# Side-chain changes in a minibinder against a LysR family regulator

The target is a LysR family transcriptional regulator from Pseudomonadota.

Target sequence: MKPGESATETVLVDRERTIGFMGEAGRVYSTPSMVSDVEYACLRLIQKHLPEGQSSVGGHVAVDHLAPTPLGARVRISVTVTAVDGRRVTLDARVHDAIELVGSGTHVRHVVDIARQIRRIEDKSRRLAEGDV

Starting minibinder: SEEYRATLSPEELRELAARLEALGLPAPEPTDERASAVFSEDPFGPGISIQLPRSGRYLYPGDAGMTDEESRRFMRAARDFVRERAQ

Structure prediction before any mutation:
Amino acid sequence: MKPGESATETVLVDRERTIGFMGEAGRVYSTPSMVSDVEYACLRLIQKHLPEGQSSVGGHVAVDHLAPTPLGARVRISVTVTAVDGRRVTLDARVHDAIELVGSGTHVRHVVDIARQIRRIEDKSRRLAEGDV
Amino acid sequence: SEEYRATLSPEELRELAARLEALGLPAPEPTDERASAVFSEDPFGPGISIQLPRSGRYLYPGDAGMTDEESRRFMRAARDFVRERAQ
């Protein structure tokens, strides 16, 4: 996996992805949904370049939400690897609807061994269950 | 948190492979290129990356198929090897 690897994904802004604080006529693609869609686009891009038994976990995300996109519109999410430094992978993200750029940001993921991560999670679950409640 | 970085020669990669094989563990593939090796512990626990910088190809396929004890022994051996050669 090298800087320059990229992917583009199209996402329908369905109702689950909207926020309704301005009423039904004002339902738009929510910032949390954009962040989630960016994260999954980055995860999938990195996964294509990893051997079996590895994946990546998110460590940082920063997204500027630049314009509204209404319920029922489509967005294109374009992600590009900008740096690889050992296990750390840095990506750029850009989100467009049919009219304009609606989001941009940076995401950092870390390559991990899945089995080792599951063992760490199970150990933490035990520790939390034994902790004070 | 611990982090060690080294550029390993083909000879050093053969030495690492021999150490891992002596422990009954999977070893990186032979190469005639230098590799970038990085051990890091944070933020997501210990891990190692051994990668050919030009192609981006990984020489270590993860710990799939290792027992828990084998995985710990591997990680300890790989960390120590990279640390001894850290830049």
């Amino acid at each position: 996996m090298k800087p320059g690897e990229s992917a583009t994904e199209t996402v329908l802004v369905d109702r689950e992805r909207t926020i309704g604080f301005m009423g039904e006529a004002g339902r738009v693609y929510s910032t949390p949904s954009m962040v989630s869609d960016v994260e999954y686009a980055c995860l999938r891009l990195i996964q294509k370049h990893l051997p079996e038994g590895q994946s990546s976990v998110g460590g940082h995300v920063a997204v500027d939400h630049l314009a509204p996109t209404p319920l029922g519109a489509r967005v294109r999410i374009s992600v590009t690897v900008t740096a690889v430094d050992g296990r750390r992978v840095t990506l750029d993200a850009r989100v467009h609807d049919a009219i304009e750029l609606v989001g941009s940001g940076t995401h950092v993921r870390h390559v991990v061994d899945i089995a080792r991560q599951i063992r760490r999670i199970e150990d933490k679950s035990r520790r939390l269950a034994e902790g004070d409640v | 948190s611990e982090e060690y970085r080294a550029t390993l020669s083909p000879e050093e990669l053969r030495e690492l492979a021999a150490r891992l094989e002596a422990l009954g563990l999977p070893a990186p593939e032979p190469t005639d290129e230098r590799a970038s090796a990085v051990f890091s512990e944070d933020p997501f626990g210990p891990g190692i990356s051994i990668q050919l910088p030009r192609s981006g190809r990984y020489l270590y396929p993860g710990d799939a198929g290792m027992t828990d004890e084998e995985s710990r022994r591997f990680m300890r051996a790989a960390r120590d090897f990279v640390r001894e050669r850290a830049q």

All structures and effects on binding described here are computed predictions, not laboratory measurements.

## Trial 1: G47A

G47A is predicted to destabilize the complex severely. Binder Gly47, in strand 3, only grazes target Arg87, yet with alanine the binder cannot be placed reliably. There may be no room for a methyl group, or the backbone may need glycine's flexibility.

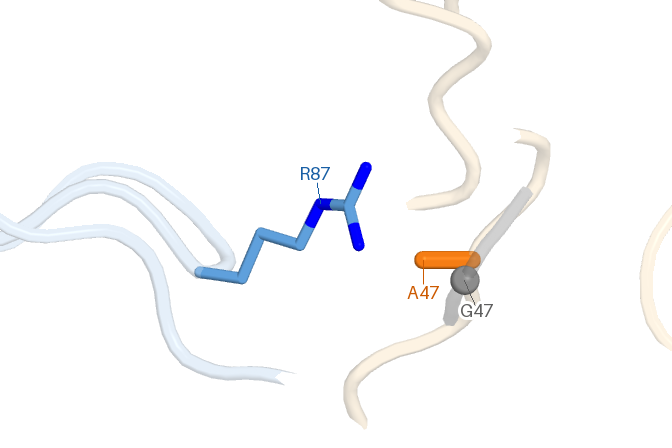
G47A beside target Arg87, with the old residue in gray, the new in orange and the target's in blue. Throughout, dashed lines are the polar contacts of just the one model drawn; some don't hold up in repeat predictions, and the text doesn't count them.

## Trial 2: S49A, Q51Y and Y58F

With S49A, Q51Y and Y58F, predicted affinity decreases sharply. In the parent sequence, Ser49 and Gln51 of strand 3 respectively touch target Gly86 and hydrogen-bond to the target's Met1 backbone, while Tyr58 of strand 4 rests against target Leu50 and Pro51. The variant has no dependable pose, and no single change can be blamed.

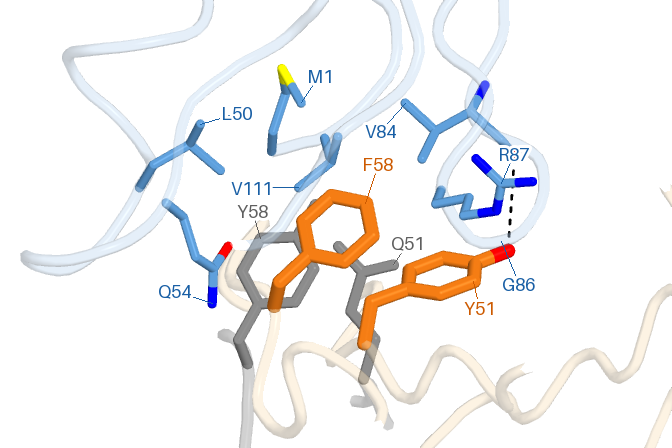
Y58F and Q51Y with target residues including Met1, Leu50 and Gly86.

## Trial 3: F44Y

The F44Y variant is expected to be a weaker binder. The binder's loop residue Phe44 nestles against target Val57, His110 and Val112. An added hydroxyl may suit this largely nonpolar patch poorly, although the variant's placement is too uncertain to tell.

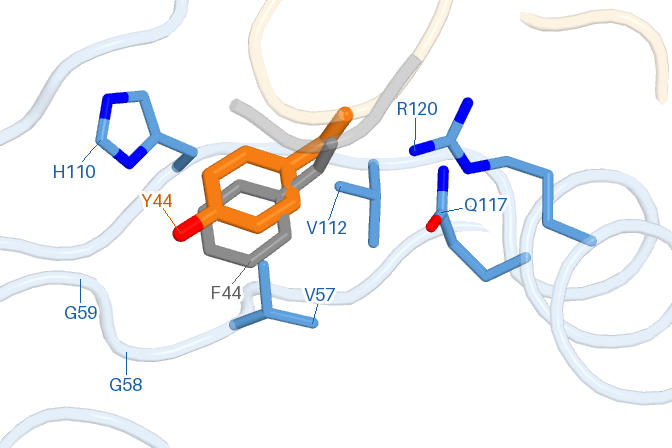
F44Y with target residues including Val57, His110 and Val112.

## Trial 4: F44Y, G45K and Y58M

Combining F44Y, G45K and Y58M is far inferior by the score. Binder Gly45, whose backbone hydrogen-bonds to target Arg87, gains a positive side chain that might repel that arginine. Binder position 58 also loses the ring that meets target Leu50. No reliable pose emerges, and the starting design remains the parent sequence.

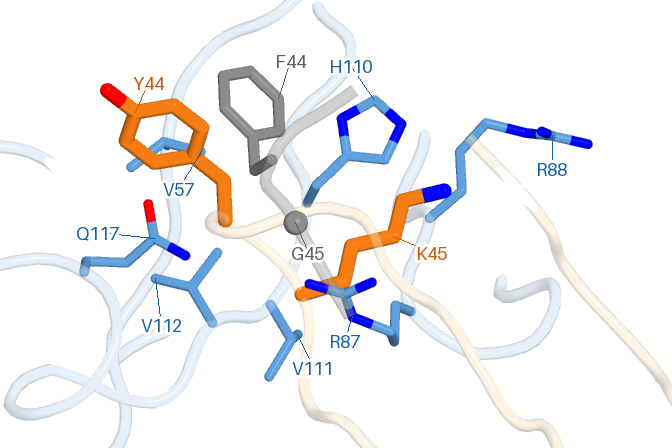
F44Y and G45K laid onto the earlier pose, near target Val57, Arg87 and His110.

## Trial 5: S40Y, F44D and P61V

With S40Y, F44D and P61V, predicted affinity increases greatly. In binder strand 2, Ser40 hydrogen-bonds to target Arg87; the larger Tyr40 lies against target Gly86 and Arg87 and bonds to the latter's backbone. Binder Asp44 trades phenylalanine's nonpolar contacts for a salt bridge with target Arg120 and hydrogen bonds with Gln117 and Arg87. Binder Pro61 skims target Pro51 and Glu52, whereas Val61 makes no consistent contact.

The pose shifts: binder Asp42 now pairs with target Arg87, and binder Gln51 and Tyr58 reach target Val84. Some contacts disappear, including Gln51's bond to target Met1. Matching acids to the target's arginines plausibly helps, but no change is isolated. All three enter the parent sequence.

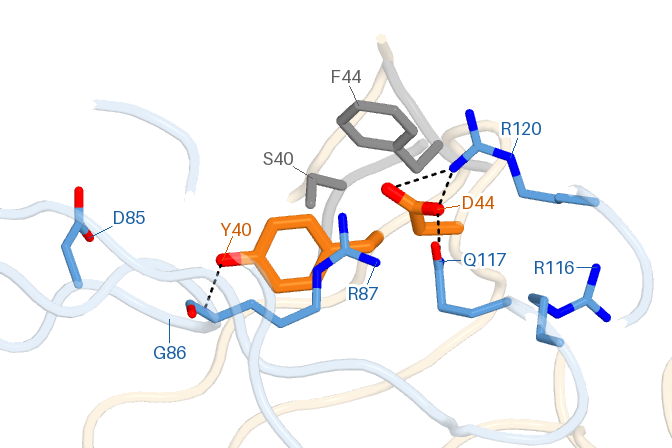
F44D and S40Y near target Gly86, Arg87 and Arg120, with the old binder laid onto the new pose.

## Trial 6: D44E, Q51M and P53D

D44E, Q51M and P53D together are predicted to destabilize the complex greatly. The longer binder Glu44 pairs with target Arg87 instead of Arg120. Binder Met51 leaves target Val84 for Met1 and Lys2, and the backbone of binder Asp53 bonds to that lysine. The pose shifts, and the lost salt bridge between binder Asp63 and target Arg116 may add to the cost.

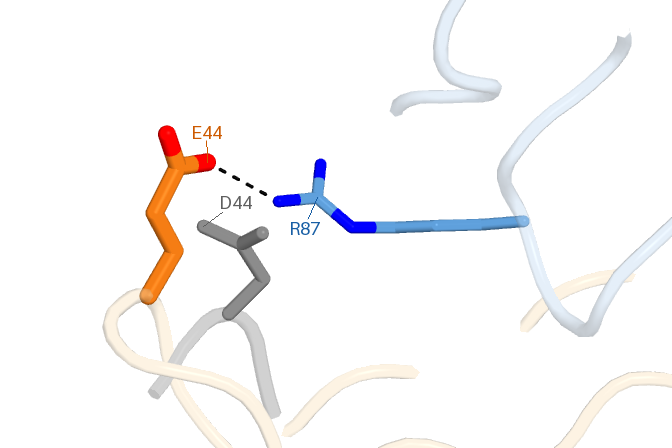
D44E beside target Arg87, with the old binder laid onto the new pose.

## Trial 7: D44G

D44G alone is expected to give a much weaker binder. Glycine offers a backbone hydrogen bond to target Arg116 but loses the links to Gln117 and Arg120, and binder Tyr40 loses its bond to target Arg87. This suggests that the carboxylate matters, though glycine may also loosen the loop.

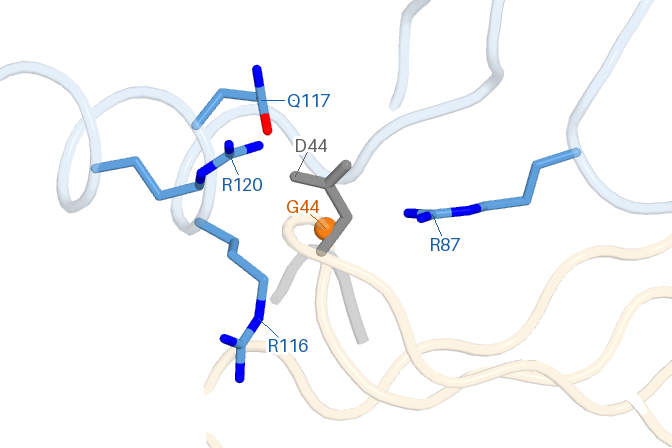
D44G with target Arg87, Arg116, Gln117 and Arg120.

## Trial 8: D42E, P43R and Y60K

Predicted affinity decreases steeply with D42E, P43R and Y60K. In the parent sequence, Asp42 pairs with target Arg87, Pro43 lies near target Arg116 and Arg120, and Tyr60 in strand 4 leans on target Gln54, Arg87 and Val111. New positive charges among these arginines could be repelled, but there is no trustworthy pose to check.

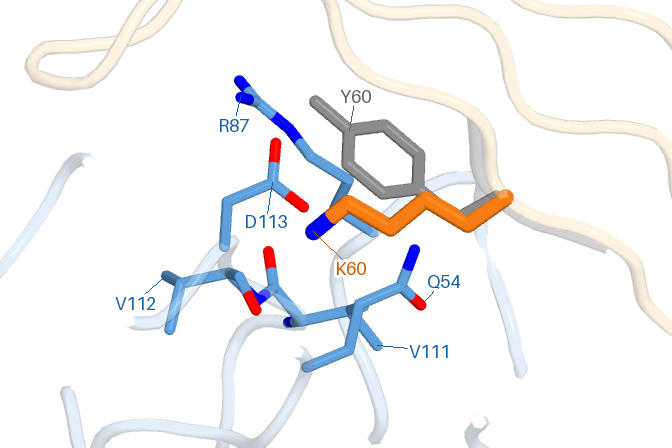
Y60K laid onto the earlier pose, near target Gln54, Arg87 and Val111.

## Trial 9: D42T, S55Q and D63E

The variant carrying D42T, S55Q and D63E is far inferior by the score. It removes the binder acid paired with target Arg87 and lengthens the one paired with Arg116; binder Ser55 only brushes target Lys2. Disturbed salt bridges are a possible cause, though the binding mode is unresolved.

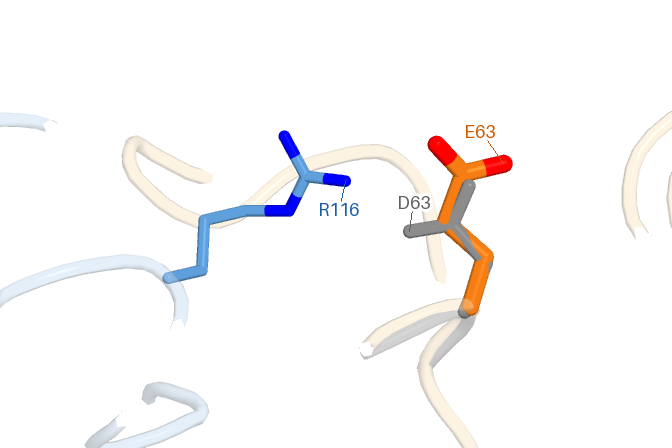
D63E laid onto the earlier pose, beside target Arg116.

## Trial 10: V38K, Y40Q and R54E

V38K, Y40Q and R54E bring a large decrease in predicted affinity. Binder Lys38 still touches target Gly86 and adds a salt bridge with Asp85, while binder Glu54 retains a backbone bond to target Lys2. Binder Gln40, however, loses tyrosine's contact with target Gly86 and its bond to the Arg87 backbone. That loss may outweigh the added charge pairing.

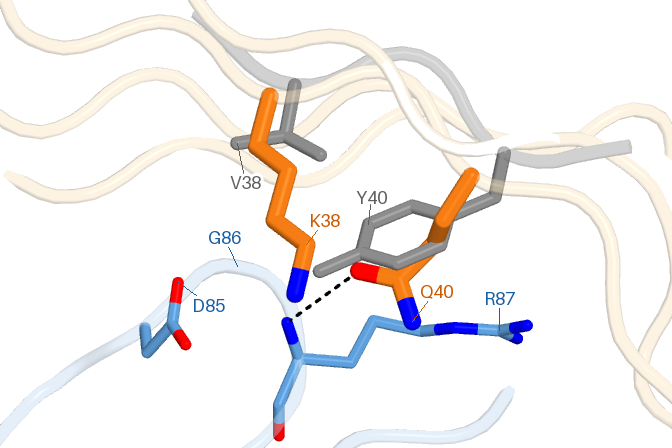
Y40Q and V38K with target Asp85, Gly86 and Arg87.

## Trial 11: G47T, G56N and Y58F

A much weaker binder is expected from G47T, G56N and Y58F. In the parent sequence, Gly47 has no lasting target contact, Gly56 pairs backbone to backbone with target Met1, and Tyr58 hydrogen-bonds to the target's Gly86 backbone. Phenylalanine lacks the hydroxyl for that bond, and replacing glycines may strain the strands. The variant's pose is uncertain.

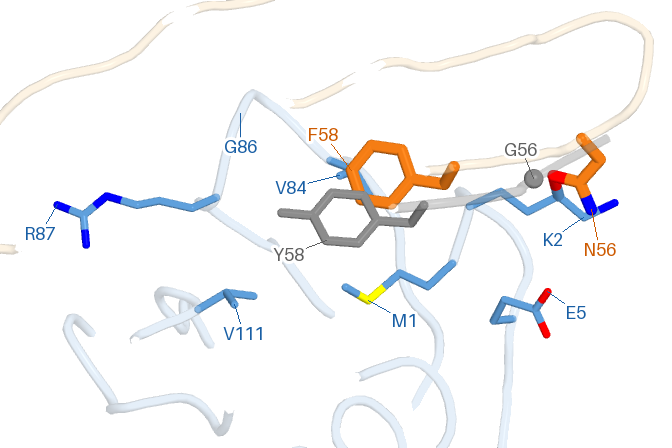
Y58F and G56N with target residues including Met1, Val84 and Gly86.

## Trial 12: R5H, G56K and Y60E

R5H, G56K and Y60E are predicted to destabilize the complex severely. The binder gives up the strand 1 arginine paired with target Asp85, the glycine beside target Met1 and the ring against target Val111. Any of these could matter, and the variant cannot be positioned with confidence.

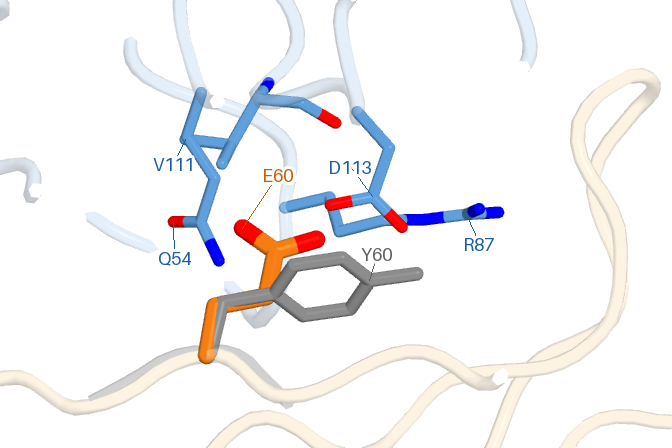
Y60E laid onto the earlier pose, near target Gln54, Arg87, Val111 and Asp113.

## Trial 13: Q51Y

Q51Y alone is predicted to stabilize the complex. Binder Tyr51 keeps glutamine's contact with target Val84 and adds a hydrogen bond to the target's Met1 backbone. A ring tipped with a hydroxyl seems suited to doing both, so the loss in trial 2 probably reflects the accompanying changes or the earlier pose. Q51Y joins the parent sequence.

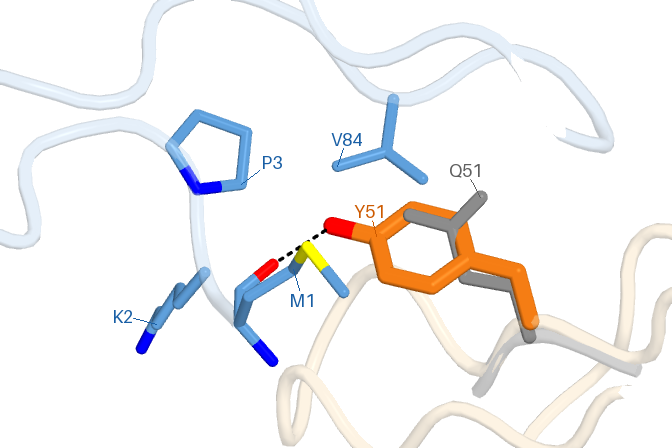
Q51Y with target Met1, Lys2, Pro3 and Val84.

## Trial 14: P46A, R57F and G62S

The combination of P46A, R57F and G62S is superior by the score. In binder strand 4, Ser62 hydrogen-bonds to target Asp113, which glycine hardly reaches. Binder Ala46 only grazes target Arg116, though binder Asp44 now settles against it. Binder Phe57, like the arginine before it, just brushes target Met1. The serine's bond is a plausible but unisolated cause, and all three changes are carried forward.

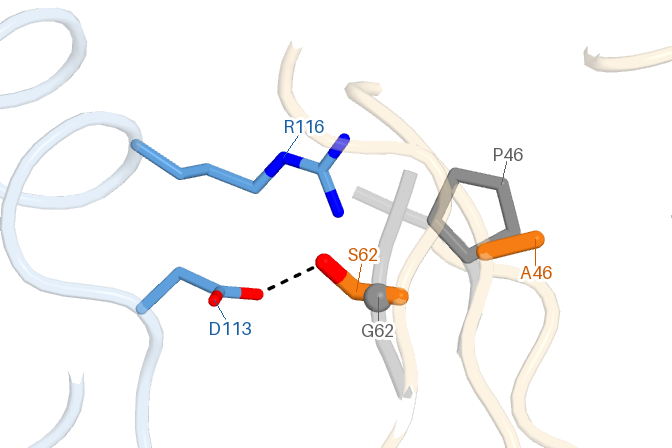
G62S and P46A with target Asp113 and Arg116.

## Trial 15: R5Q, Y60R and A64M

With R5Q, Y60R and A64M, predicted affinity decreases greatly. Binder Gln5 loses the salt bridge with target Asp85, and the pose is different. Binder Arg60 meets target Glu39 and Val61 instead of tyrosine's partners, while binder position 64 moves from target Asp113 to Val57. These contacts apparently cannot replace the original arrangement.

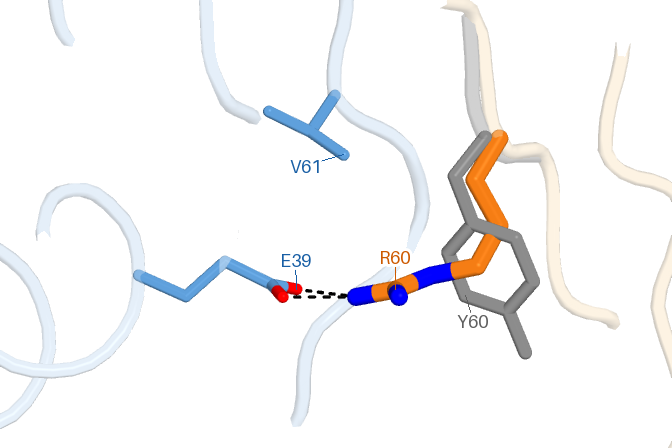
Y60R near target Glu39 and Val61, with the old binder laid onto the new pose.

## Trial 16: D44K, S55D and Y58R

D44K, S55D and Y58R make a design far inferior by the score. Binder Lys44 reverses the charge facing target Arg120, and binder Arg58 puts a charge where tyrosine lies among target Met1, Leu50, Val84 and Val111. Binder Ser55 has no persistent contact to lose. Both positive charges look mismatched, though no dependable pose confirms this.

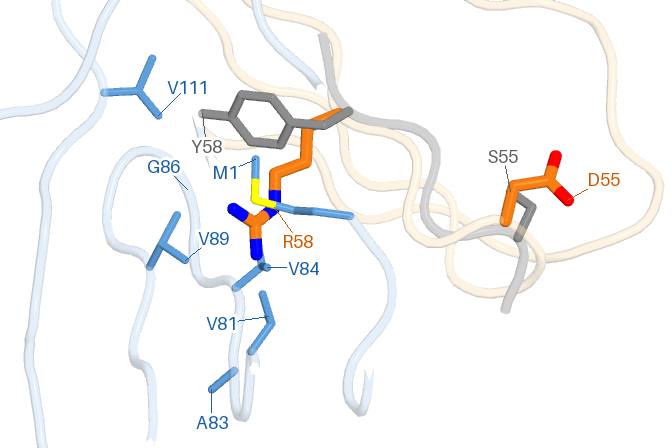
Y58R and S55D laid onto the earlier pose, near target Met1, Val84 and Val111.

## Trial 17: Y40W

Y40W is expected to yield a weaker binder. Binder Trp40 still touches target Arg87 but loses the bond to its backbone and the contact with target Gly86. Binder Tyr60 also loses its hydrogen bond to that arginine. As with glutamine, the likely shortfall is tyrosine's combination of shape and hydroxyl, so aromatic bulk alone seems insufficient.

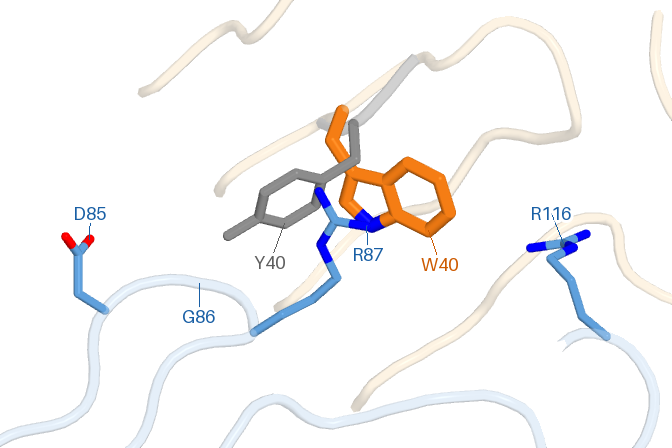
Y40W with target Asp85, Gly86, Arg87 and Arg116.

## The resulting design

The best design comes from trial 14 and carries S40Y, F44D, P46A, Q51Y, R57F, P61V and G62S. Its interface is confidently modelled, and it is expected to be a much stronger binder than the starting design.

Final sequence: SEEYRATLSPEELRELAARLEALGLPAPEPTDERASAVFYEDPDGAGISIYLPRSGFYLYVSDAGMTDEESRRFMRAARDFVRERAQ

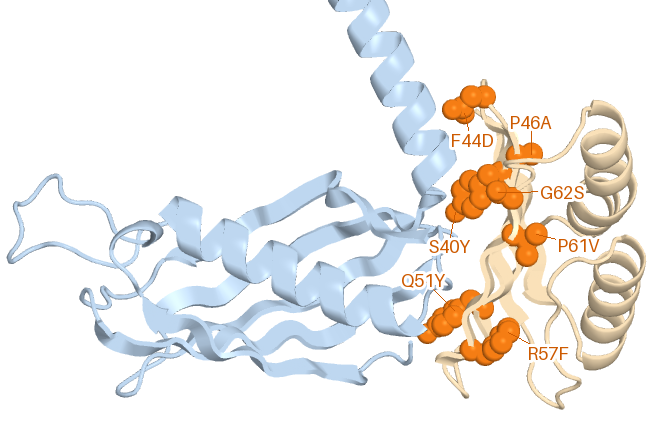
The final complex, with the target pale blue, the binder pale orange and side chains that differ from the start as orange spheres.

## What this target wants from a binder

The predictions favor aspartates at binder positions 42, 44 and 63, facing target Arg87, Arg120 and Arg116 respectively. They also favor tyrosines at binder positions 40, 51, 58 and 60, which combine packing with hydrogen bonds around target Met1, Val84, Gly86, Arg87 and Val111. Single changes support binder Tyr40, Asp44 and Tyr51 most directly. The others rest on contacts and combined changes, as do binder Arg5 opposite target Asp85 and binder Ser62 opposite target Asp113.

The predictions disfavor variants that put positive charges near the target's arginines, strip the interface tyrosines of their rings or hydroxyls, or lengthen the aspartates. They also favor keeping glycine at binder position 47 and, less certainly, at 56.